Biochemist: The target is a bacterial DinB-like domain-containing protein, possibly just one domain of it.

Target sequence: MNPQELEKLKYPIGQHHEHIKFTMEDVASWISDIAQFPAQISSLTENLSAEELNWLHRPDGWTIKQLVHHCADSHMNSFMRFKLALTEDTPSIKPYYEGRWAKLPDANMDEVSDSLMIISGIHRRWAVLLNSLDEKQLHRTFYHPQHRQEMNLGTTTSMYSWHCKHHLAHIQQALTHKGAF

The starting minibinder, 67 residues long: RVSIEDAATIALREASHSPQRFRSPEATAEGLREIVEFLARAARENPDGTVETRELEDFLSDTFGDL

The two are predicted to dock like this:
């Protein structure tokens, strides 16, 4: 598979475009995406068989079950980063190696119900938190030491709106191809 | 297995499409340095001019993972 074909499979909805400036209307739209994600990912995955949960989303990529477990891990991390940025002055967060986490036994369970419950619980509380933020709070930051970059909460909201849709698209891609890559 | 040329193209696409890399010169320089080091090592260790696809994916995930 050539690099261009692989790129389309890796980024079925394209890459996230960072928003240096955002309006409160932008943020409301991103919050809506984040709030809808638990129902959307549950709808695609909660009734899948173990065979279907083991379908790849692309060549040498993650399986559907790994994508679900990853979303639980990723969004737990992000929710905590929001809380840190709201309670501390530009705190340094702890990055994680998502590929290494995806190889751990709990990220490869053939049952996704626990991770779907984590996603549902985190996103419910995350939506409450996000809906409470004013423009000043959305400009609060945390420091990502691996990327050597300060990240504000508005841009981070945009990124996780995209991240939700990005992995929904990966799951749909796996279902459409029946893991045949 | 992918060719080292394709691995370079894939890694550079990942770097160039990462918002963090274009917003922080330090992060961009670090990412590019890591790509060069990976490709140089791959070339030394693989005389056939290819690298394991899994090895490339692990490098990309560790370097550019979505956090």
């Amino acid at each position: 598979m050539n690099p261009q074909e692989l790129e389309k499979l890796k980024y079925p909805i394209g890459q996230h475009h960072e928003h240096i400036k955002f309006t409160m209307e932008d943020v409301a739209s991103w919050i809506s995406d984040i709030a809808q994600f638990p129902a959307q990912i549950s709808s695609l995955t909660e009734n899948l068989s173990a065979e279907e949960l083991n379908w790849l989303h692309r060549p040498d990529g993650w399986t559907i079950k790994q994508l679900v477990h990853h979303c639980a891990d990723s969004h737990m991390n992000s929710f905590m980063r929001f809380k840190l940025a709201l309670t501390e002055d530009t705190p340094s967060i702890k990055p994680y190696y998502e590929g290494r986490w995806a190889k751990l036994p709990d990220a490869n369970m053939d049952e996704v119900s626990d991770s779907l419950m984590i996603i549902s619980g985190i996103h419910r509380r995350w939506a409450v938190l996000l809906n409470s933020l004013d423009e000043k709070q959305l400009h609060r930051t945390f420091y990502h030491p691996q990327h050597r970059q300060e990240m504000n909460l508005g841009t981070t909201t945009s990124m996780y709106s995209w991240h939700c849709k990005h992995h929904l698209a990966h799951i749909q891609q796996a279902l459409t191809h029946k893991g045949a890559f | 297995r992918v060719s080292i040329e394709d691995a370079a193209t894939i890694a550079l696409r990942e770097a160039s499409h990462s918002p963090q890399r274009f917003r922080s010169p330090e992060a961009t320089a670090e990412g590019l340095r890591e790509i060069v080091e990976f490709l140089a090592r791959a070339a030394r260790e693989n005389p056939d001019g290819t690298v394991e696809t899994r090895e490339l994916e692990d490098f990309l995930s560790d370097t550019f993972g979505d956090l």

What is the site like?

Structural biologist: It spans target helices and loops, mixing charged residues such as K10, R58 and R100 with nonpolar ones such as P3, L6 and M159. Every structure here is predicted, and each verdict on binding is computed from those models rather than measured.

Biochemist: Binder R21 rests against target H147, E57 forms a salt bridge with target R58, and the terminal L67 grazes target Y96, E98 and Y160. Tighter or looser binding after R21V+E57Q+L67H?

Structural biologist: Far looser, by prediction. No reliable pose emerges, so I can't single out a mutation. The starting design remains the template, the best so far, on which each new design is built.

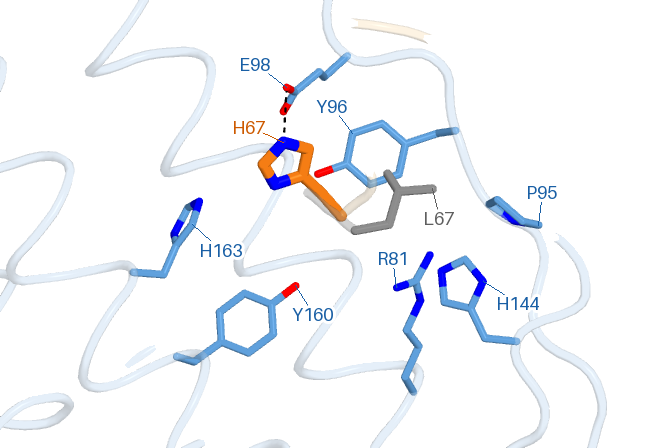
L67H near target Y96, E98 and Y160, with the old side chain gray, the new one orange and target residues blue. In every panel, a dashed line is a polar contact in that particular model; the text counts only contacts that most of the models share.

Biochemist: In the binder's tail, the D66 backbone hydrogen-bonds to target E98. Is the D66T variant going to bind worse?

Structural biologist: Yes, it is predicted to. Threonine hydrogen-bonds to target Y96 and E98, but perhaps that doesn't make up for the lost negative charge.

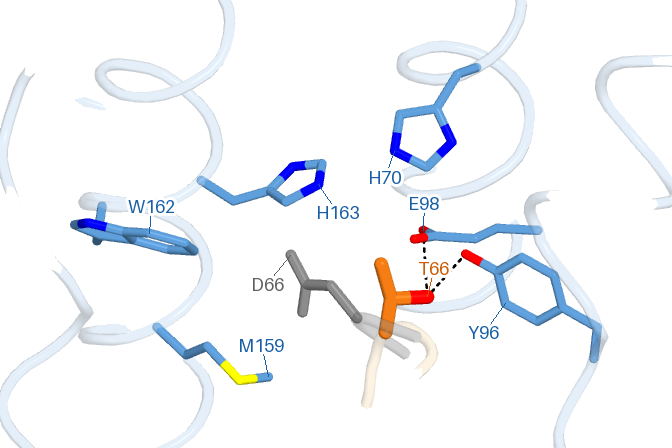
D66T among target Y96, E98 and W162.

Biochemist: R13K+Q20E+D66E changes that aspartate and two first-helix residues: R13, which brushes target P3 and E7, and Q20, which brushes target E18 and Q149. Briefly, the effect on binding?

Structural biologist: Essentially none is predicted, so the template stays. E66 gains a salt bridge to target R81, E20 sits near the like-charged target E18, and K13 remains peripheral. Gain and penalty may cancel.

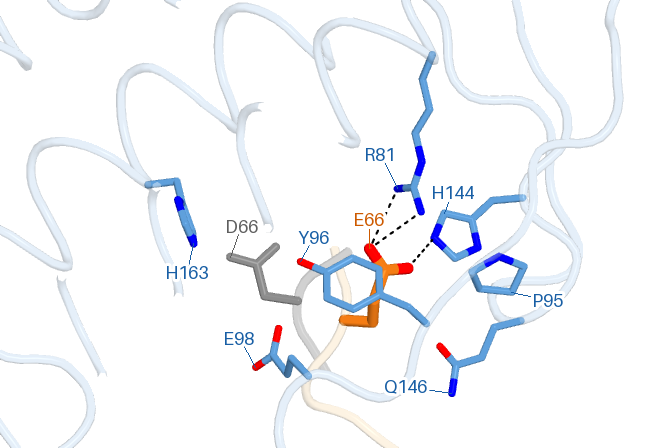
D66E with target R81, P95, Y96 and H144.

Biochemist: F22, in the loop after the binder's first helix, has no consistent target contact. Does F22Y weaken or strengthen binding?

Structural biologist: It strengthens predicted binding, and this becomes the template. Tyrosine hydrogen-bonds to target H16 and lies against target M151 and M159, while binder R23 and S24 engage target H147. The added hydroxyl probably anchors the ring and settles the loop.

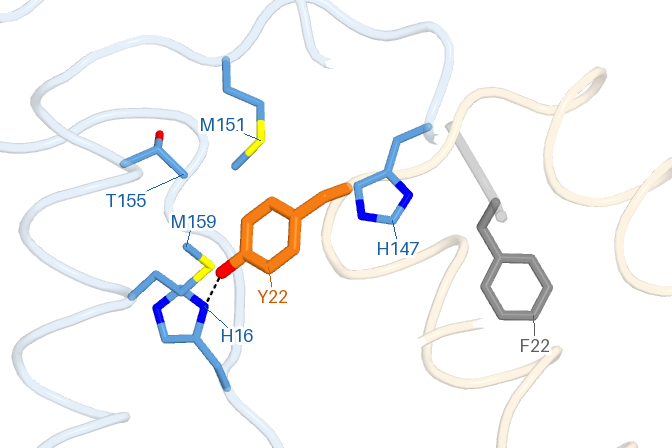
F22Y beside target H16, M151 and M159, with the old binder laid onto the new pose.

Biochemist: With that tyrosine on target H16 and both methionines, is binding tighter or looser after Y22M?

Structural biologist: Looser, in the model. Methionine finds no lasting contact, and binder R23 and S24 let go of target H147. Since phenylalanine also fails to settle there, hydrophobicity alone seems insufficient.

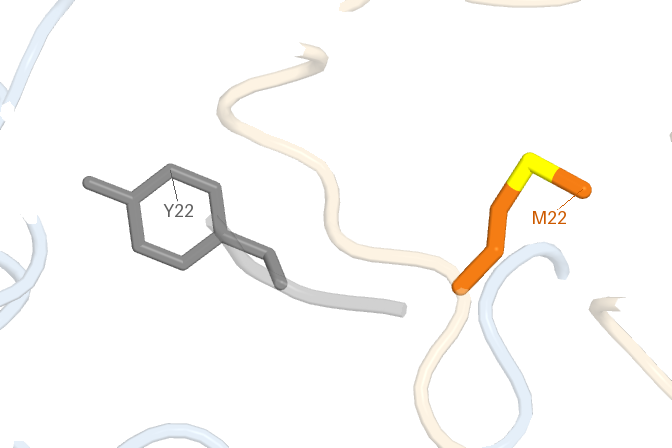
Y22M, with the old binder laid onto the new pose and no target residue close enough to draw.

Biochemist: Binder R23 leans on target H147. In the third helix, T53 touches target D60 and S61 hydrogen-bonds to the target G99 backbone. Is R23N+T53R+S61H going to bind worse?

Structural biologist: Yes, far worse, the prediction says. R53 pairs with target D60 and H61 meets target W62 and E98, but N23 hardly touches anything. The pose shifts, pulling the first helix off target P3. A bulkier residue at 61 or the loss of R23 could be responsible.

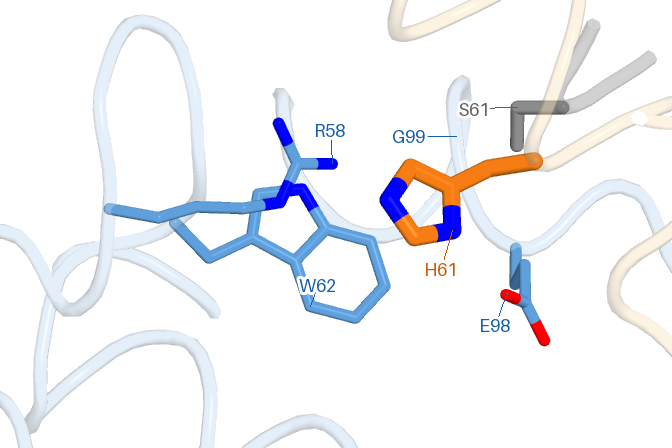
S61H among target W62, E98 and G99.

Biochemist: In this template, binder R21 only skims target Y11, Q15, E18 and W162. Briefly: R21T and binding?

Structural biologist: No real computed effect, so it isn't kept. Threonine settles against target E18 while binder Y22 loses target M151, plausibly an even trade.

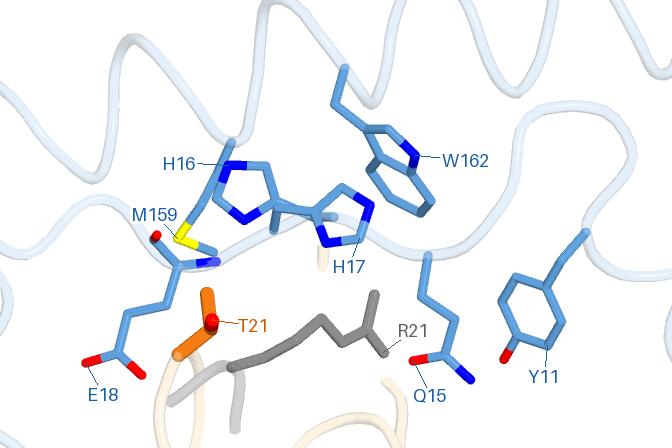
R21T near target Q15, E18 and W162.

Biochemist: Binder L67 now nestles against target M159, W162 and H163, its backbone bonded to target S74, Y96 and E98. Does L67F weaken or strengthen binding?

Structural biologist: Neither; predicted binding is steady, and leucine stays. Phenylalanine lies against target H147, M151 and M159, suggesting that the tail has more than one comparable way to sit.

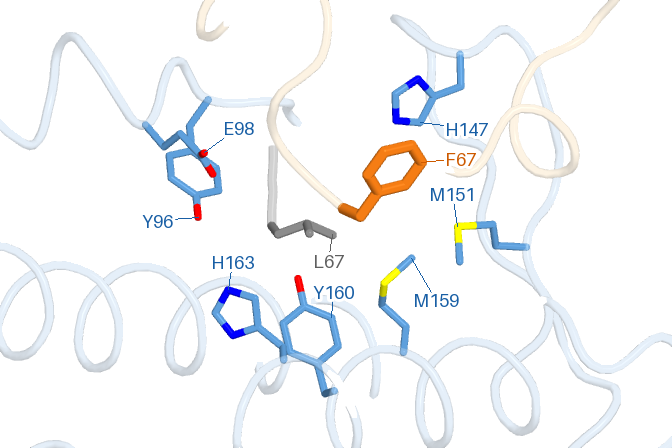
L67F with target H147, M151, M159 and Y160.

Biochemist: Binder I10 contacts target P3 and L6, E14 has a salt bridge to target K10 and a hydrogen bond to target Y11, and R54 has no regular partner. Tighter or looser after I10M+E14M+R54K?

Structural biologist: Looser, as modelled. M10 retains only target L6, M14 just brushes target Y11, and K54 stays free. Losing the glutamate's polar contacts is a likely cause, though this design doesn't isolate it.

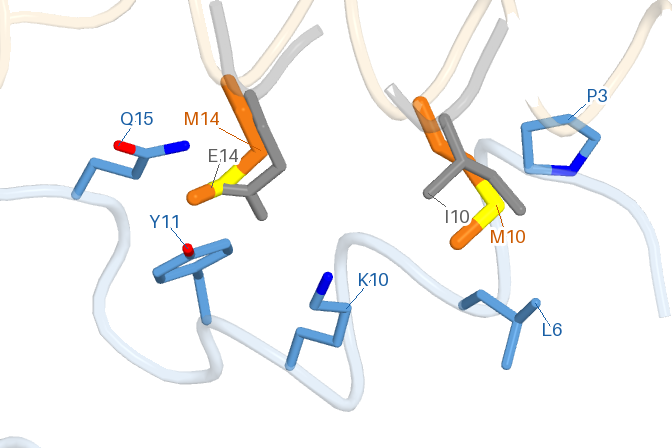
I10M+E14M opposite target P3, L6, K10 and Y11.

Biochemist: E26, in the binder's second helix, scarcely reaches target R148. Is E26I going to bind worse?

Structural biologist: Yes, worse binding is expected. Isoleucine presses against target R148, but binder S24 loses its hydrogen bonds to the target backbone at H147 and R148. The new packing apparently costs the neighbouring loop its hold.

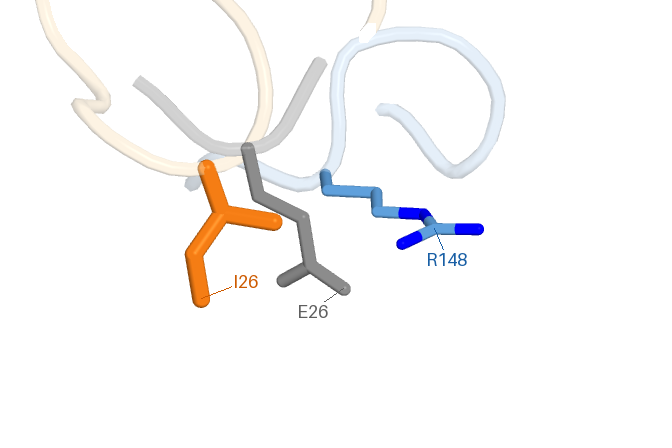
E26I beside target R148.

Biochemist: Binder R13 currently forms a salt bridge with target E7. Briefly: R13L and binding?

Structural biologist: It improves predicted binding and joins the template. Leucine only grazes target P3 and E7, while binder H17 replaces E14 in packing against target Y11. The salt bridge seems dispensable, but the contacts don't clearly explain the gain.

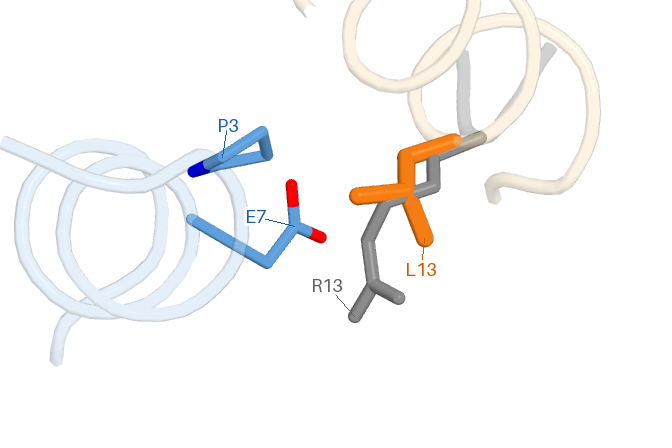
R13L near target P3 and E7.

Biochemist: Binder T53 still rests on target D60. Does T53R alone weaken or strengthen binding?

Structural biologist: Neither, in the prediction, so the template is unchanged. Arginine adds a salt bridge to target D60, perhaps offset by backbone hydrogen bonds lost at binder T63 and L67.

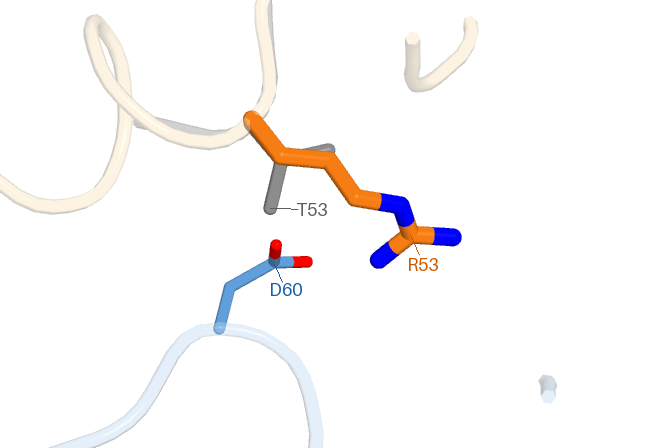
T53R next to target D60.

Biochemist: Along the binder's third helix, E57 pairs with target R58, L60 skims target K10, and the T63 backbone bonds to target Q146. Tighter or looser after E57R+L60W+T63S?

Structural biologist: Predicted to be far looser, with no dependable pose. Arginine at 57 could repel target R58. Both designs that replace E57 lose the pose, although each carries other mutations.

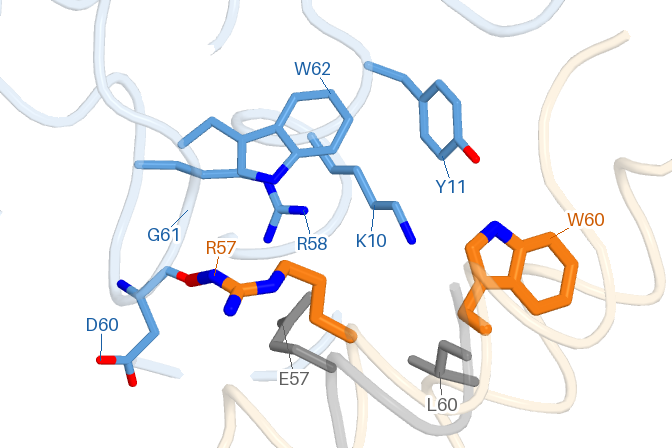
E57R+L60W with target K10, R58 and D60.

Biochemist: R54, on that same helix, has no stable target contact. Is R54Q going to bind worse?

Structural biologist: No, about equally, by prediction, and it isn't carried forward. Glutamine only just reaches target K103, so this position probably contributes little.

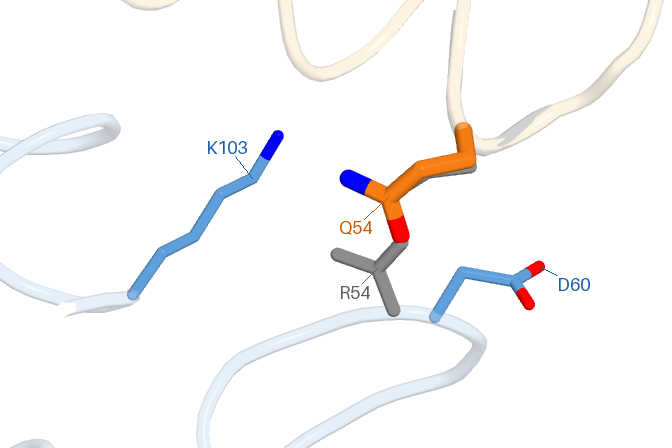
R54Q near target D60 and K103.

Biochemist: Binder L13 lightly touches target P3 and E7, L60 grazes target K10, and L67 has its backbone bonds and its packing around target W162. Briefly: L13K+L60R+L67I and binding?

Structural biologist: It greatly impairs modelled binding. K13 has no steady partner, and I67 keeps the packing without the backbone bonds. R60 pairs with target E7 but crowds the positive target K10. The pose shifts and binder I10 leaves target P3 and L6. The rearranged charges may drive this, but the mutations can't be separated.

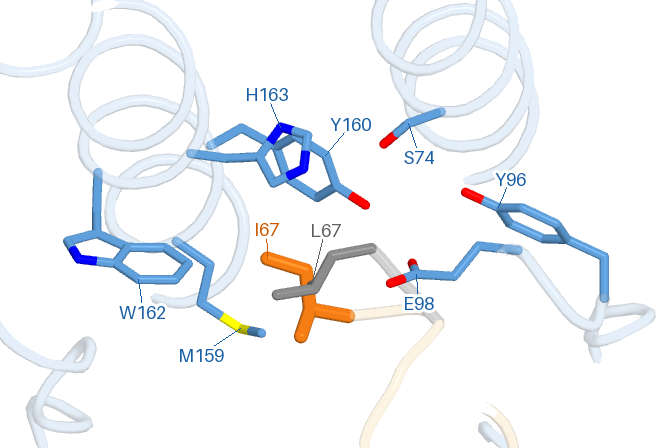
L67I among target M159, W162 and H163.

Biochemist: Binder E14 holds target K10 and Y11. Does E14K weaken or strengthen binding?

Structural biologist: It weakens predicted binding. Lysine loses the salt bridge and hydrogen bond, merely brushing target Y11. Together with the design containing E14M, this suggests that target K10 favors an acidic partner here.

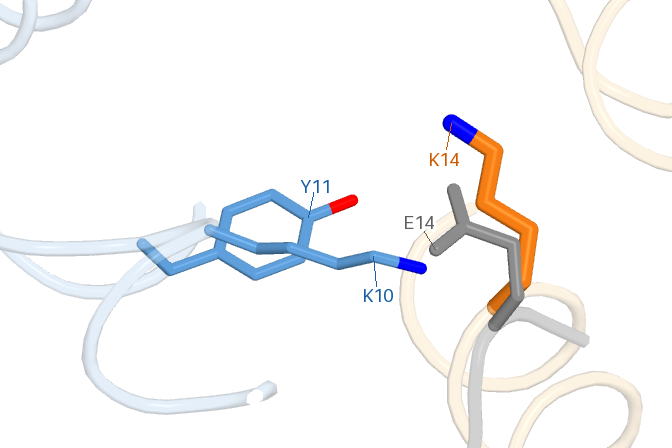
E14K beside target K10 and Y11.

Biochemist: Binder S18 hydrogen-bonds to target Q15 and H16, T53 touches target D60, and L67 sits against target M159, W162 and H163. Tighter or looser after S18A+T53R+L67H?

Structural biologist: Tighter, in the prediction, making this the template. A18 gives up the serine's contacts, and R53 bridges to target D60. H67 lies against target Y96, Y97 and Q146 and hydrogen-bonds to target E98 and Q146. Binder R21 also reaches target W162, and Y22 bonds to the target H19 backbone.

Histidine's polar ring may suit these target loops, but L67H also appears in the poorly performing first design. T53R alone changes little, so the gain could come from either other mutation or from the combination.

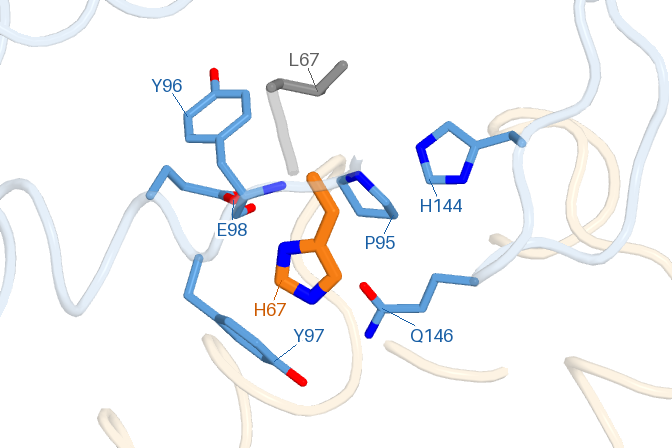
L67H with target Y96, Y97, E98 and Q146, the old binder laid onto the new pose.

Biochemist: Which design is best overall?

Structural biologist: That one, carrying R13L+S18A+F22Y+T53R+L67H. It is predicted to bind far better than the start, with a confidently modelled interface.

Its sequence: RVSIEDAATIALLEASHAPQRYRSPEATAEGLREIVEFLARAARENPDGTVERRELEDFLSDTFGDH

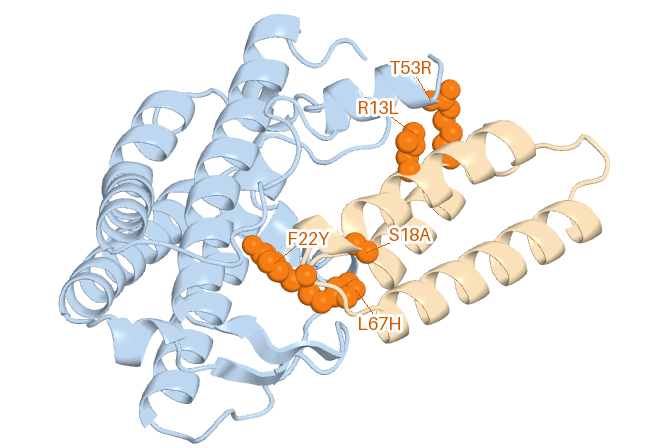
The whole final complex, with the target pale blue, the binder pale orange and side chains that differ from the start as orange spheres.

Biochemist: So what does this target want from a binder?

Structural biologist: The predictions favor a first helix that lays T9, I10 and L13 over target P3, with glutamate at 14 for target K10 and Y11, and histidine at 17 for target E7 and Q15. In the loop, they favor tyrosine at 22, offering both a ring for target M151 and M159 and a hydroxyl, with S24 bonded to the target backbone around H147.

On the third helix, acidic E57, D58 and D62 meet target R58, K103 and R100 respectively, and small S61 bonds to target G99, though none is tested alone. The tail accepts leucine or phenylalanine at 67, and histidine in the best combination.

The predictions argue against methionine at 22, lysine at 14, isoleucine at 26 and threonine at 66. They most strongly disfavor combinations that replace E57 or put larger residues at 60 or 61, where the pose shifts or is lost.